Mutating a nanobody against a Bacillaceae HMA domain protein

The target was an HMA domain-containing protein from Bacillaceae, possibly just one domain of it. The nanobody's site covered the end of a helix, the following loop, and neighbouring strands near the N-terminus.

Target sequence: MEQQDVIKIHGPLSQKDTDEIVRSLNGVWGVLKADVNQESGEARIGYDKNAASIQDFQQAIRDSGYDIETDNQNLPGK

Starting nanobody: EVQLVESGGGVVQPGGSLRLSCAASGFTVSDYQMYWYRQAAGIERELIASIDVDGDTNYVDSVKGRFTISRDNSENTMYLQMNSLRAEDTGLYYCAKQAIWEENLRSSDPTGLLVWGQGTLVTVSS

The predicted pose of the binder on its target:
Amino acid sequence: MEQQDVIKIHGPLSQKDTDEIVRSLNGVWGVLKADVNQESGEARIGYDKNAASIQDFQQAIRDSGYDIETDNQNLPGK
Amino acid sequence: EVQLVESGGGVVQPGGSLRLSCAASGFTVSDYQMYWYRQAAGIERELIASIDVDGDTNYVDSVKGRFTISRDNSENTMYLQMNSLRAEDTGLYYCAKQAIWEENLRSSDPTGLLVWGQGTLVTVSS
């Protein structure tokens, strides 16, 4: 049921950016906890895996106008 | 210090109604995203309703139009109004509060993404 993941957001991020991103993450059905570290650009997301997937949160961040590192994490051979 | 106490469960016939209460202490209900879950025997808990800090509500499809989540800030209490109850609504109903990340949570085993009440039993049978 409970799942935790981290999404790396390309920076730099202001405090206003992190507040906006947290608000967007909290709008996703199934979110349980959301936090963004301004310095590292890491979004920590707790969610109900029966209600949401990590892709739902990735899309919420992109829809807010921010880039994320998901494709780099999925590159083969590395 | 943070506590959630559910009440209002009981036995009801199909088509009946119940109102569940979630009395909160140690925090203000309107400062957090709040949730209702239910659990039928032998099944994982299911998220059925949420209310955010702005008062926006959302529901799982199986309860839309029948259940209404609300809160009363003067009573520091969240509610679930359940109408048109069906046999498949039988289960243990939990309220839950969105938890806040603590610094260094990654270094400890992360559990309790939600703070839970004890549950209140709803039985829909003839």
């Amino acid at each position: 049921m409970e799942q935790q993941d981290v999404i790396k957001i390309h920076g730099p991020l202001s405090q206003k950016d992190t507040d906006e991103i947290v608000r967007s993450l909290n709008g996703v059905w199934g979110v349980l906890k959301a936090d963004v570290n301004q310095e590292s650009g890491e979004a920590r997301i707790g969610y109900d895996k029966n209600a949401a997937s990590i892709q739902d949160f990735q899309q919420a961040i992109r829809d807010s106008g921010y880039d994320i590192e998901t494709d780099n994490q999925n590159l083969p051979g590395k | 210090e943070v506590q959630l106490v559910e009440s209002g469960g009981g036995v009801v016939q199909p088509g009946g109604s119940l109102r569940l209460s979630c009395a909160a202490s140690g925090f203000t209900v309107s400062d957090y995203q709040m949730y209702w879950y239910r659990q039928a025997a032998g099944i994982e808990r299911e998220l059925i309703a949420s209310i955010d800090v702005d008062g926006d509500t959302n529901y799982v499809d199986s309860v839309k139009g029948r259940f209404t989540i609300s809160r009363d800030n003067s009573e520091n209490t969240m509610y679930l109004q359940m109408n048109s109850l069906r046999a498949e609504d039988t289960g243990l109903y939990y309220c839950a509060k969105q938890a806040i990340w603590e610094e260094n949570l990654r270094s400890s085993d992360p559990t309790g993404l939600l703070v839970w009440g004890q549950g209140t039993l709803v039985t829909v049978s003839s």

Numbering is sequential along each chain and follows no antibody scheme. The target's helix presented Arg23, Asn26 and Gly27, its loop Trp29 and Val31, and its strands Glu2, Gln4, Leu32, Lys33, Gly46 and Asp48. Every structure and binding outcome here came from computation rather than experiment. Each variant was built on the best design so far, the baseline, and compared with it.

The first variant carried p.Asp52Thr in CDR2, where the aspartate had no consistent target contact. Incorporating it was predicted to boost affinity, and it became the baseline. The threonine only grazed target Asn26, so contacts explained little, though removing an unpaired charge beside the interface may have helped.

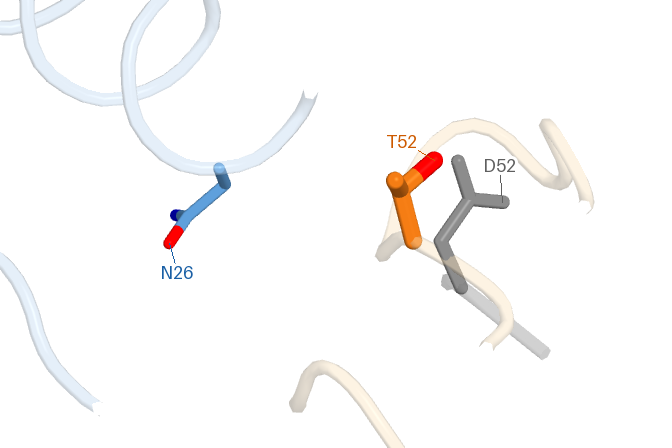
Binder p.Asp52Thr beside target Asn26, with the old side chain gray, the new one orange and target residues blue. Throughout, dashed lines are the polar contacts of just the one model drawn; the text counts only contacts that most of the models share.

Next, p.Tyr35Arg in CDR1 was paired with p.Ile100Tyr in CDR3. Binder Tyr35 had hydrogen-bonded to the target's Val31 backbone and rested against Val31 and Leu32, while the isoleucine's backbone bonded to target Lys33. Under these mutations, the modelled interface became far weaker. No reliable binding arrangement emerged, and the pair alone could not show which mutation was responsible.

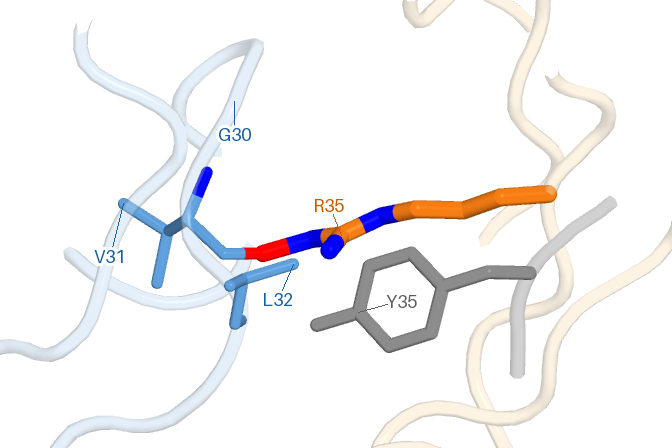
Binder p.Tyr35Arg with target Gly30, Val31 and Leu32.

The mutation p.Asp56Arg replaced another CDR2 aspartate without a regular partner. In silico, it raised affinity greatly and was carried forward. The new arginine lay along target Arg23 and hydrogen-bonded to its backbone. These contacts apparently outweighed the repulsion between two nearby positive charges.

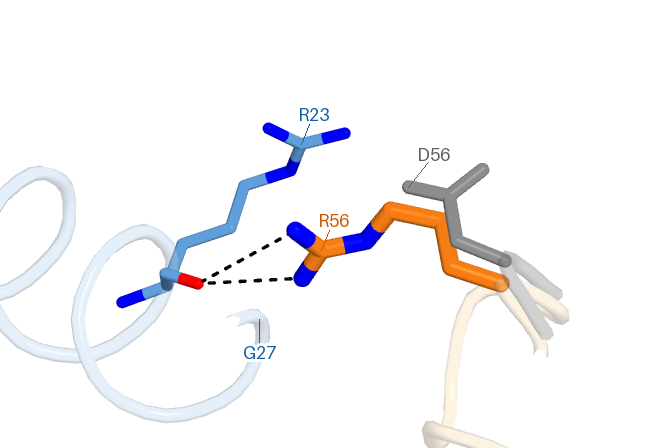
Binder p.Asp56Arg with target Arg23 and Gly27.

Then came p.Tyr59Phe with p.Leu113Tyr. The CDR2 tyrosine had only brushed target Trp29, whereas the CDR3 leucine nestled among target Glu2, Gln4, Leu32, Lys33 and Gly46. According to the prediction, this variant bound worse than the baseline. Binder Phe59 kept the faint contact, and Tyr113 made a backbone hydrogen bond to target Glu2 but lost Gln4 and Lys33. The ring may have fitted that spot poorly, although neither mutation was tested alone.

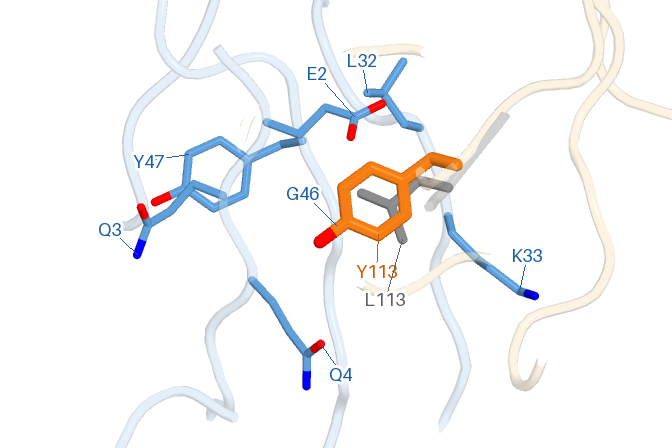
Binder p.Leu113Tyr with target Glu2, Gln4, Leu32, Lys33 and Gly46.

Another variant combined p.Arg56Gln and p.Asn58Gln in CDR2. The arginine had engaged target Arg23, and the asparagine had bonded to the target's Gly27 backbone and leaned on Trp29. Incorporating both was expected to reduce affinity. Binder Gln58 preserved its predecessor's contacts, while Gln56 merely skimmed target Gly27, making the lost hold on Arg23 the likelier cause.

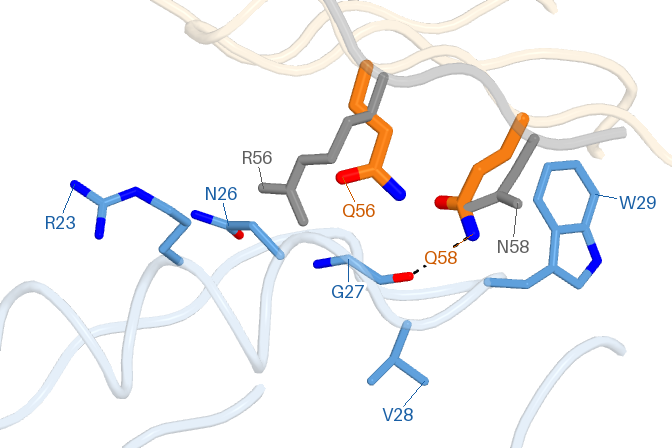
Binder p.Arg56Gln and p.Asn58Gln with target Arg23, Gly27 and Trp29.

On its own, p.Tyr35Arg replaced a ring that, in this baseline, lay against target Val31 and Leu32 and hydrogen-bonded to both backbones. Under this mutation, the computed interface became far weaker. The nanobody could not be placed with confidence, so this change sufficed to upset the model. A flexible, charged side chain probably could not stand in for tyrosine on that hydrophobic patch.

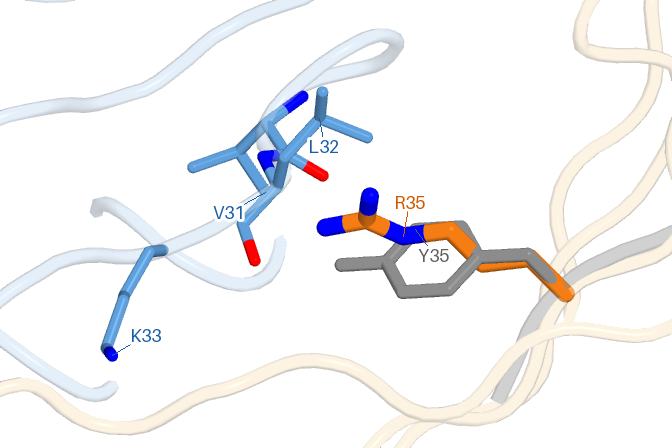
Binder p.Tyr35Arg, laid onto the earlier design's pose, with target Val31, Leu32 and Lys33.

The pair p.Gln33Asp and p.Asn58Gly altered two partners of the target's backbone: the CDR1 glutamine had bonded to Asn26, and the asparagine to Gly27. In silico, affinity fell sharply. Binder Asp33 found no lasting contact, and Gly58 hardly reached target Trp29. Elsewhere, binder Tyr35 lost its packing against target Val31, and binder Asp54 and Arg56 lost their salt bridge and hydrogen bond to target Arg23. Shortening both side chains seemed to loosen the whole grip on the helix.

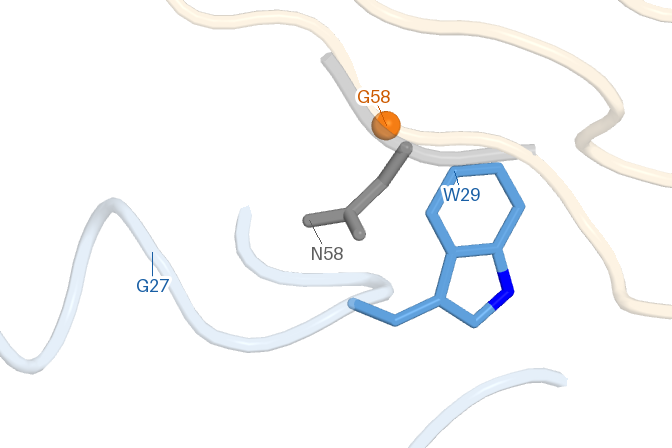
Binder p.Asn58Gly with target Gly27 and Trp29.

In the variant with p.Asp54Glu and p.Ile100Thr, the old residues had supplied the CDR2 salt bridge to target Arg23 and the backbone bond to target Lys33. The prediction had it binding worse than the baseline. Neither new residue held a contact, and packing was lost between binder Tyr35 and target Val31 and between binder Arg56 and target Arg23. Glutamate kept the charge but may have been too long, though its effect was not isolated.

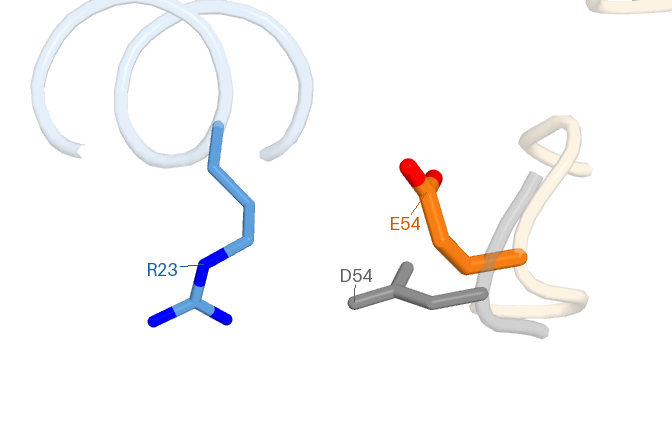
Binder p.Asp54Glu with target Arg23.

The mutation p.Ile100Thr then returned alongside p.Trp101Asp. The isoleucine had bonded to target Lys33, and the CDR3 tryptophan had rested on target Lys33 and Asp35. Incorporating the pair was predicted to boost affinity, and both joined the baseline. Binder Asp101 formed a salt bridge with target Lys33, Thr100 stayed unengaged, and binder Tyr35 lost its bond to the target's Leu32 backbone. Charge pairing plausibly suited the lysine better than a bulky ring, but the gain could only be assigned to the pair.

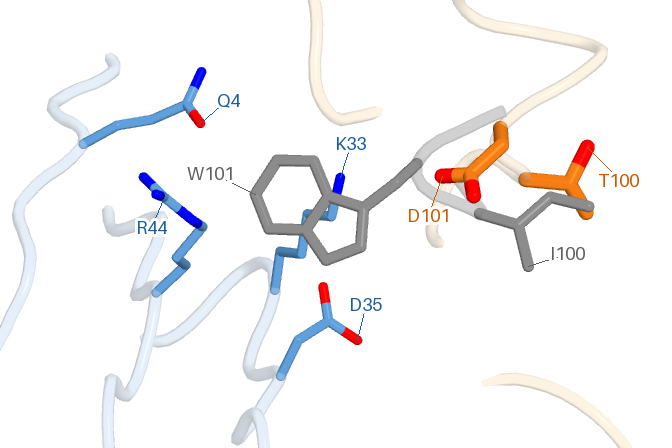
Binder p.Ile100Thr and p.Trp101Asp with target Gln4, Lys33, Asp35 and Arg44.

With p.Asp54Tyr, the aspartate paired with target Arg23 was changed alone. The modelled interface became much weaker. Tyrosine lay against that arginine without a salt bridge, and binder Arg56 lost both its hydrogen bond and its packing there. The acid had probably helped the two arginines sit together.

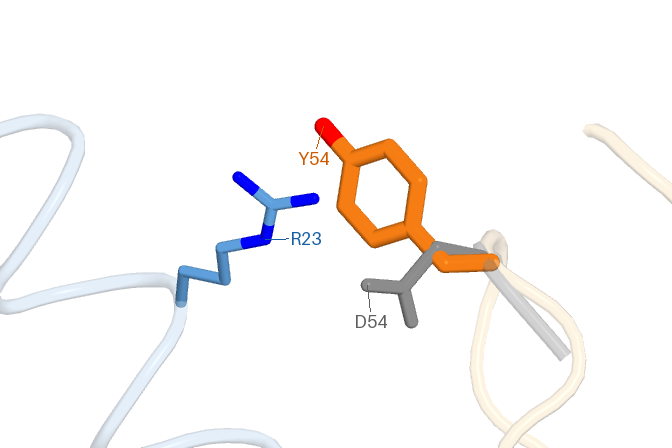
Binder p.Asp54Tyr with target Arg23.

Next, p.Asn58Met replaced the asparagine that bonded to target Gly27 and touched Trp29. In silico, affinity was essentially unaltered, so the baseline stayed. Methionine packed against both target residues, perhaps making up for the missing hydrogen bond.

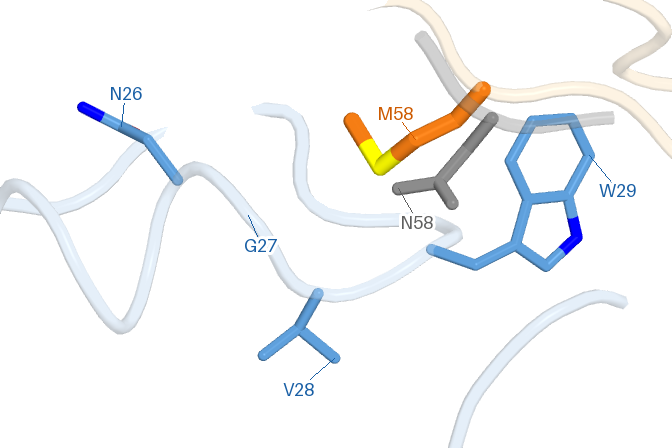
Binder p.Asn58Met with target Asn26, Gly27, Val28 and Trp29.

The mutations p.Gln33Trp and p.Thr52Gln both bordered target Asn26, which the glutamine had hydrogen-bonded and the threonine had grazed. According to the prediction, the variant bound far worse than the baseline. Binder Trp33 covered target Asn26, Val31 and Leu32, binder Gln52 took over the bond to Asn26, and binder Leu114 gained a backbone bond to target Glu2. However, binder Arg56 and Gln98 lost packing, and Asn58 lost its hydrogen bond. The added bulk may have displaced established contacts.

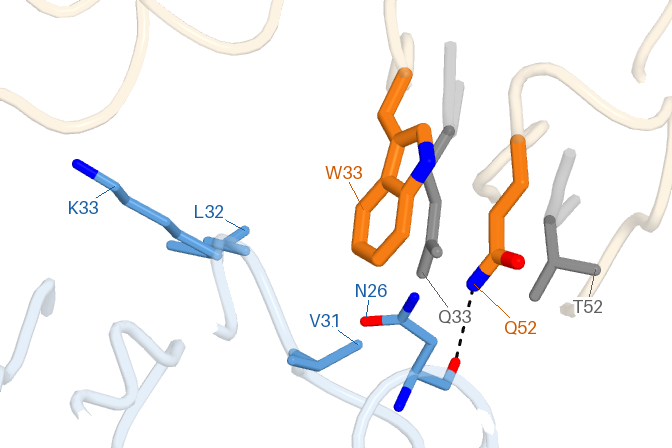
Binder p.Gln33Trp and p.Thr52Gln with target Asn26, Val31, Leu32 and Lys33.

Another variant joined p.Asn58Phe to p.Leu113Ile. The asparagine had contacted target Gly27 and Trp29, and the leucine, still among the strands, by now also bonded through its backbone to target Glu2. Incorporating both was expected to reduce affinity. Binder Phe58 packed without a hydrogen bond, and Ile113 lost both the backbone bond and its contact with target Lys33. Binder Gln33 also released target Asn26, although binder Tyr35 regained its bond to target Leu32. Either change of shape could have been responsible.

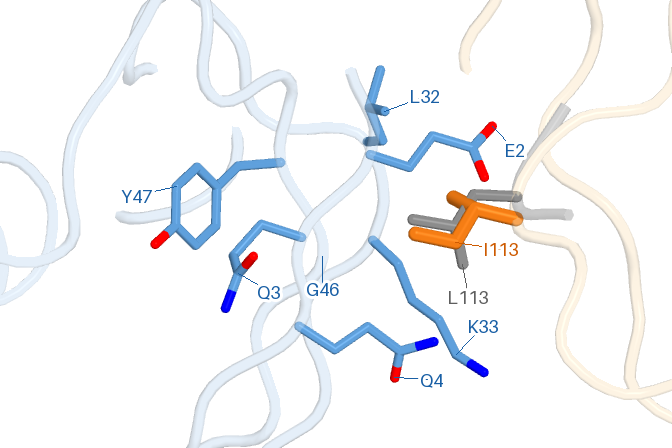
Binder p.Leu113Ile with target Glu2, Gln4, Leu32, Lys33 and Gly46.

The pair p.Tyr59Trp and p.Leu114Phe enlarged a tyrosine at the fringe of target Trp29 and a CDR3 leucine resting on target Leu32. Under these mutations, the computed interface became far weaker. Both new residues kept those contacts, leaving the size of the drop unexplained locally. Binder Leu113 lost its bond to target Glu2 and binder Trp116 left target Met1, while binder Tyr35 gained a bond to target Leu32, suggesting a shift away from the N-terminus.

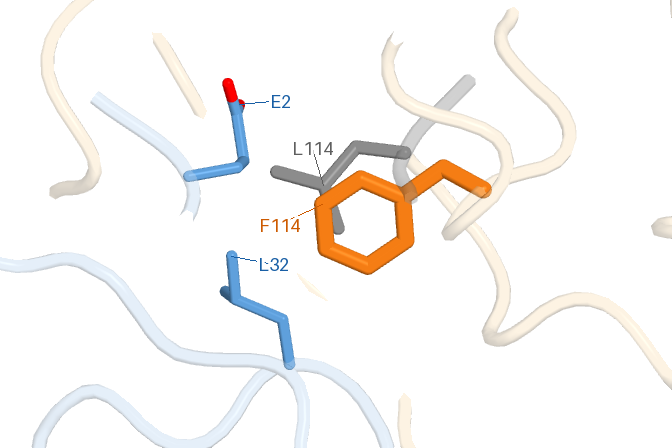
Binder p.Leu114Phe with target Glu2 and Leu32.

In CDR3, p.Gln98Lys replaced a glutamine that lay against target Leu32 and hydrogen-bonded to its backbone. In silico, it lowered affinity greatly. No trustworthy pose was obtained. As with arginine at binder position 35, a positive charge beside target Leu32 and near Lys33 was probably hard to accommodate.

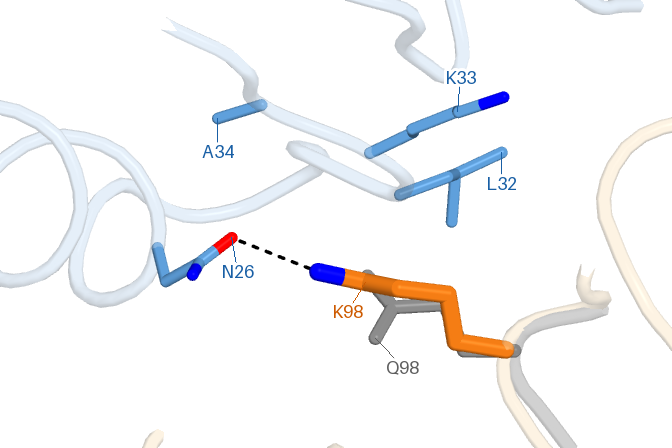
Binder p.Gln98Lys with target Asn26, Leu32, Lys33 and Ala34.

The mutation p.Arg56Trp exchanged the arginine running along target Arg23 for an aromatic side chain. According to the prediction, this variant bound worse than the baseline. Tryptophan made only glancing contact with target Gly27, as glutamine had, suggesting that arginine's reach and hydrogen bonding mattered more than bulk.

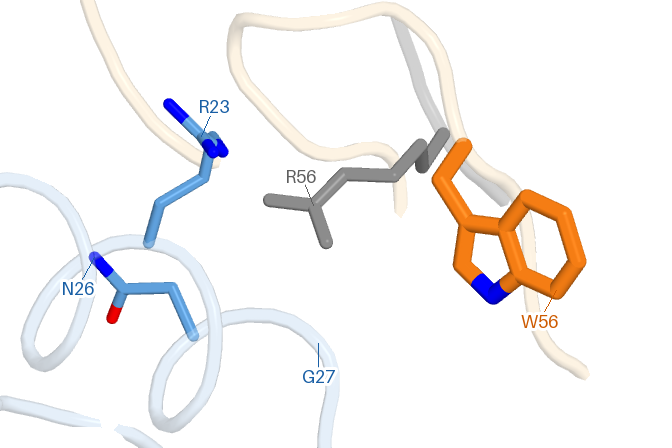
Binder p.Arg56Trp with target Arg23, Asn26 and Gly27.

With p.Gln33Asn, the amide bonded to the target's Asn26 backbone was shortened by one carbon. Incorporating it was predicted to reduce affinity. The new side chain scarcely met that residue, and binder Gln98 lost its packing on target Leu32. The hydrogen bond apparently needed glutamine's length.

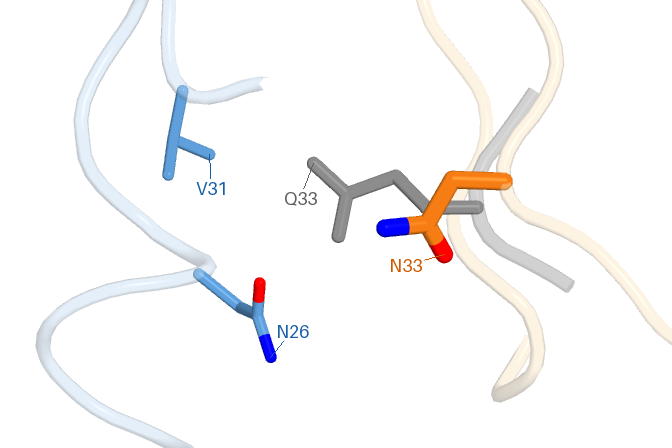
Binder p.Gln33Asn with target Asn26 and Val31.

The best design overall carried p.Asp52Thr, p.Asp56Arg, p.Ile100Thr and p.Trp101Asp. It had a confidently modelled interface and was predicted to bind far better than the start.

Final nanobody: EVQLVESGGGVVQPGGSLRLSCAASGFTVSDYQMYWYRQAAGIERELIASITVDGRTNYVDSVKGRFTISRDNSENTMYLQMNSLRAEDTGLYYCAKQATDEENLRSSDPTGLLVWGQGTLVTVSS

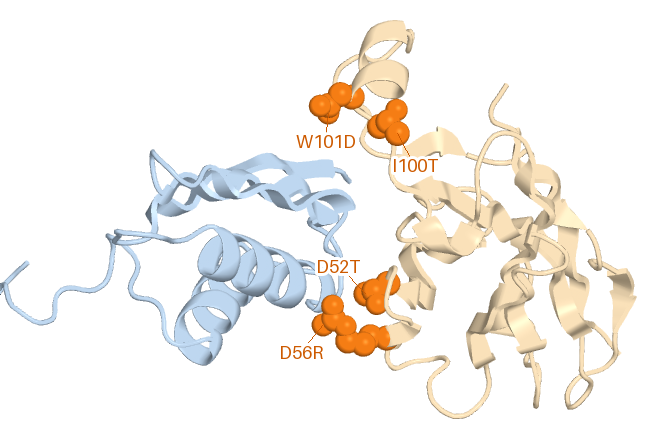
The whole final complex, with the target pale blue, the binder pale orange and side chains that differ from the start as orange spheres.

For this target, the predictions favored uncharged side chains around its Leu32: binder Tyr35 and Gln98 to hydrogen-bond with the backbone, and leucines at 113 and 114 for packing. At the helix, they favored binder Gln33 reaching target Asn26, threonine over aspartate at 52, and binder Asp54 and Arg56 together on target Arg23. Binder Asp101, accompanied by Thr100, suited target Lys33, and position 58 accepted asparagine or methionine beside target Trp29. The framework supplied contacts that were never varied, with binder Leu47 and Val60 on target Trp29, and binder Tyr37, Glu44 and Trp116 around target Met1, Asp48 and Asn50.

The predictions argued against positive charge at binder positions 35 and 98, a shorter side chain at 33, and replacing Asp54 or Arg56. Larger aromatics at 33, 58, 59, 113 and 114 also fared poorly, although that evidence came only from paired mutations.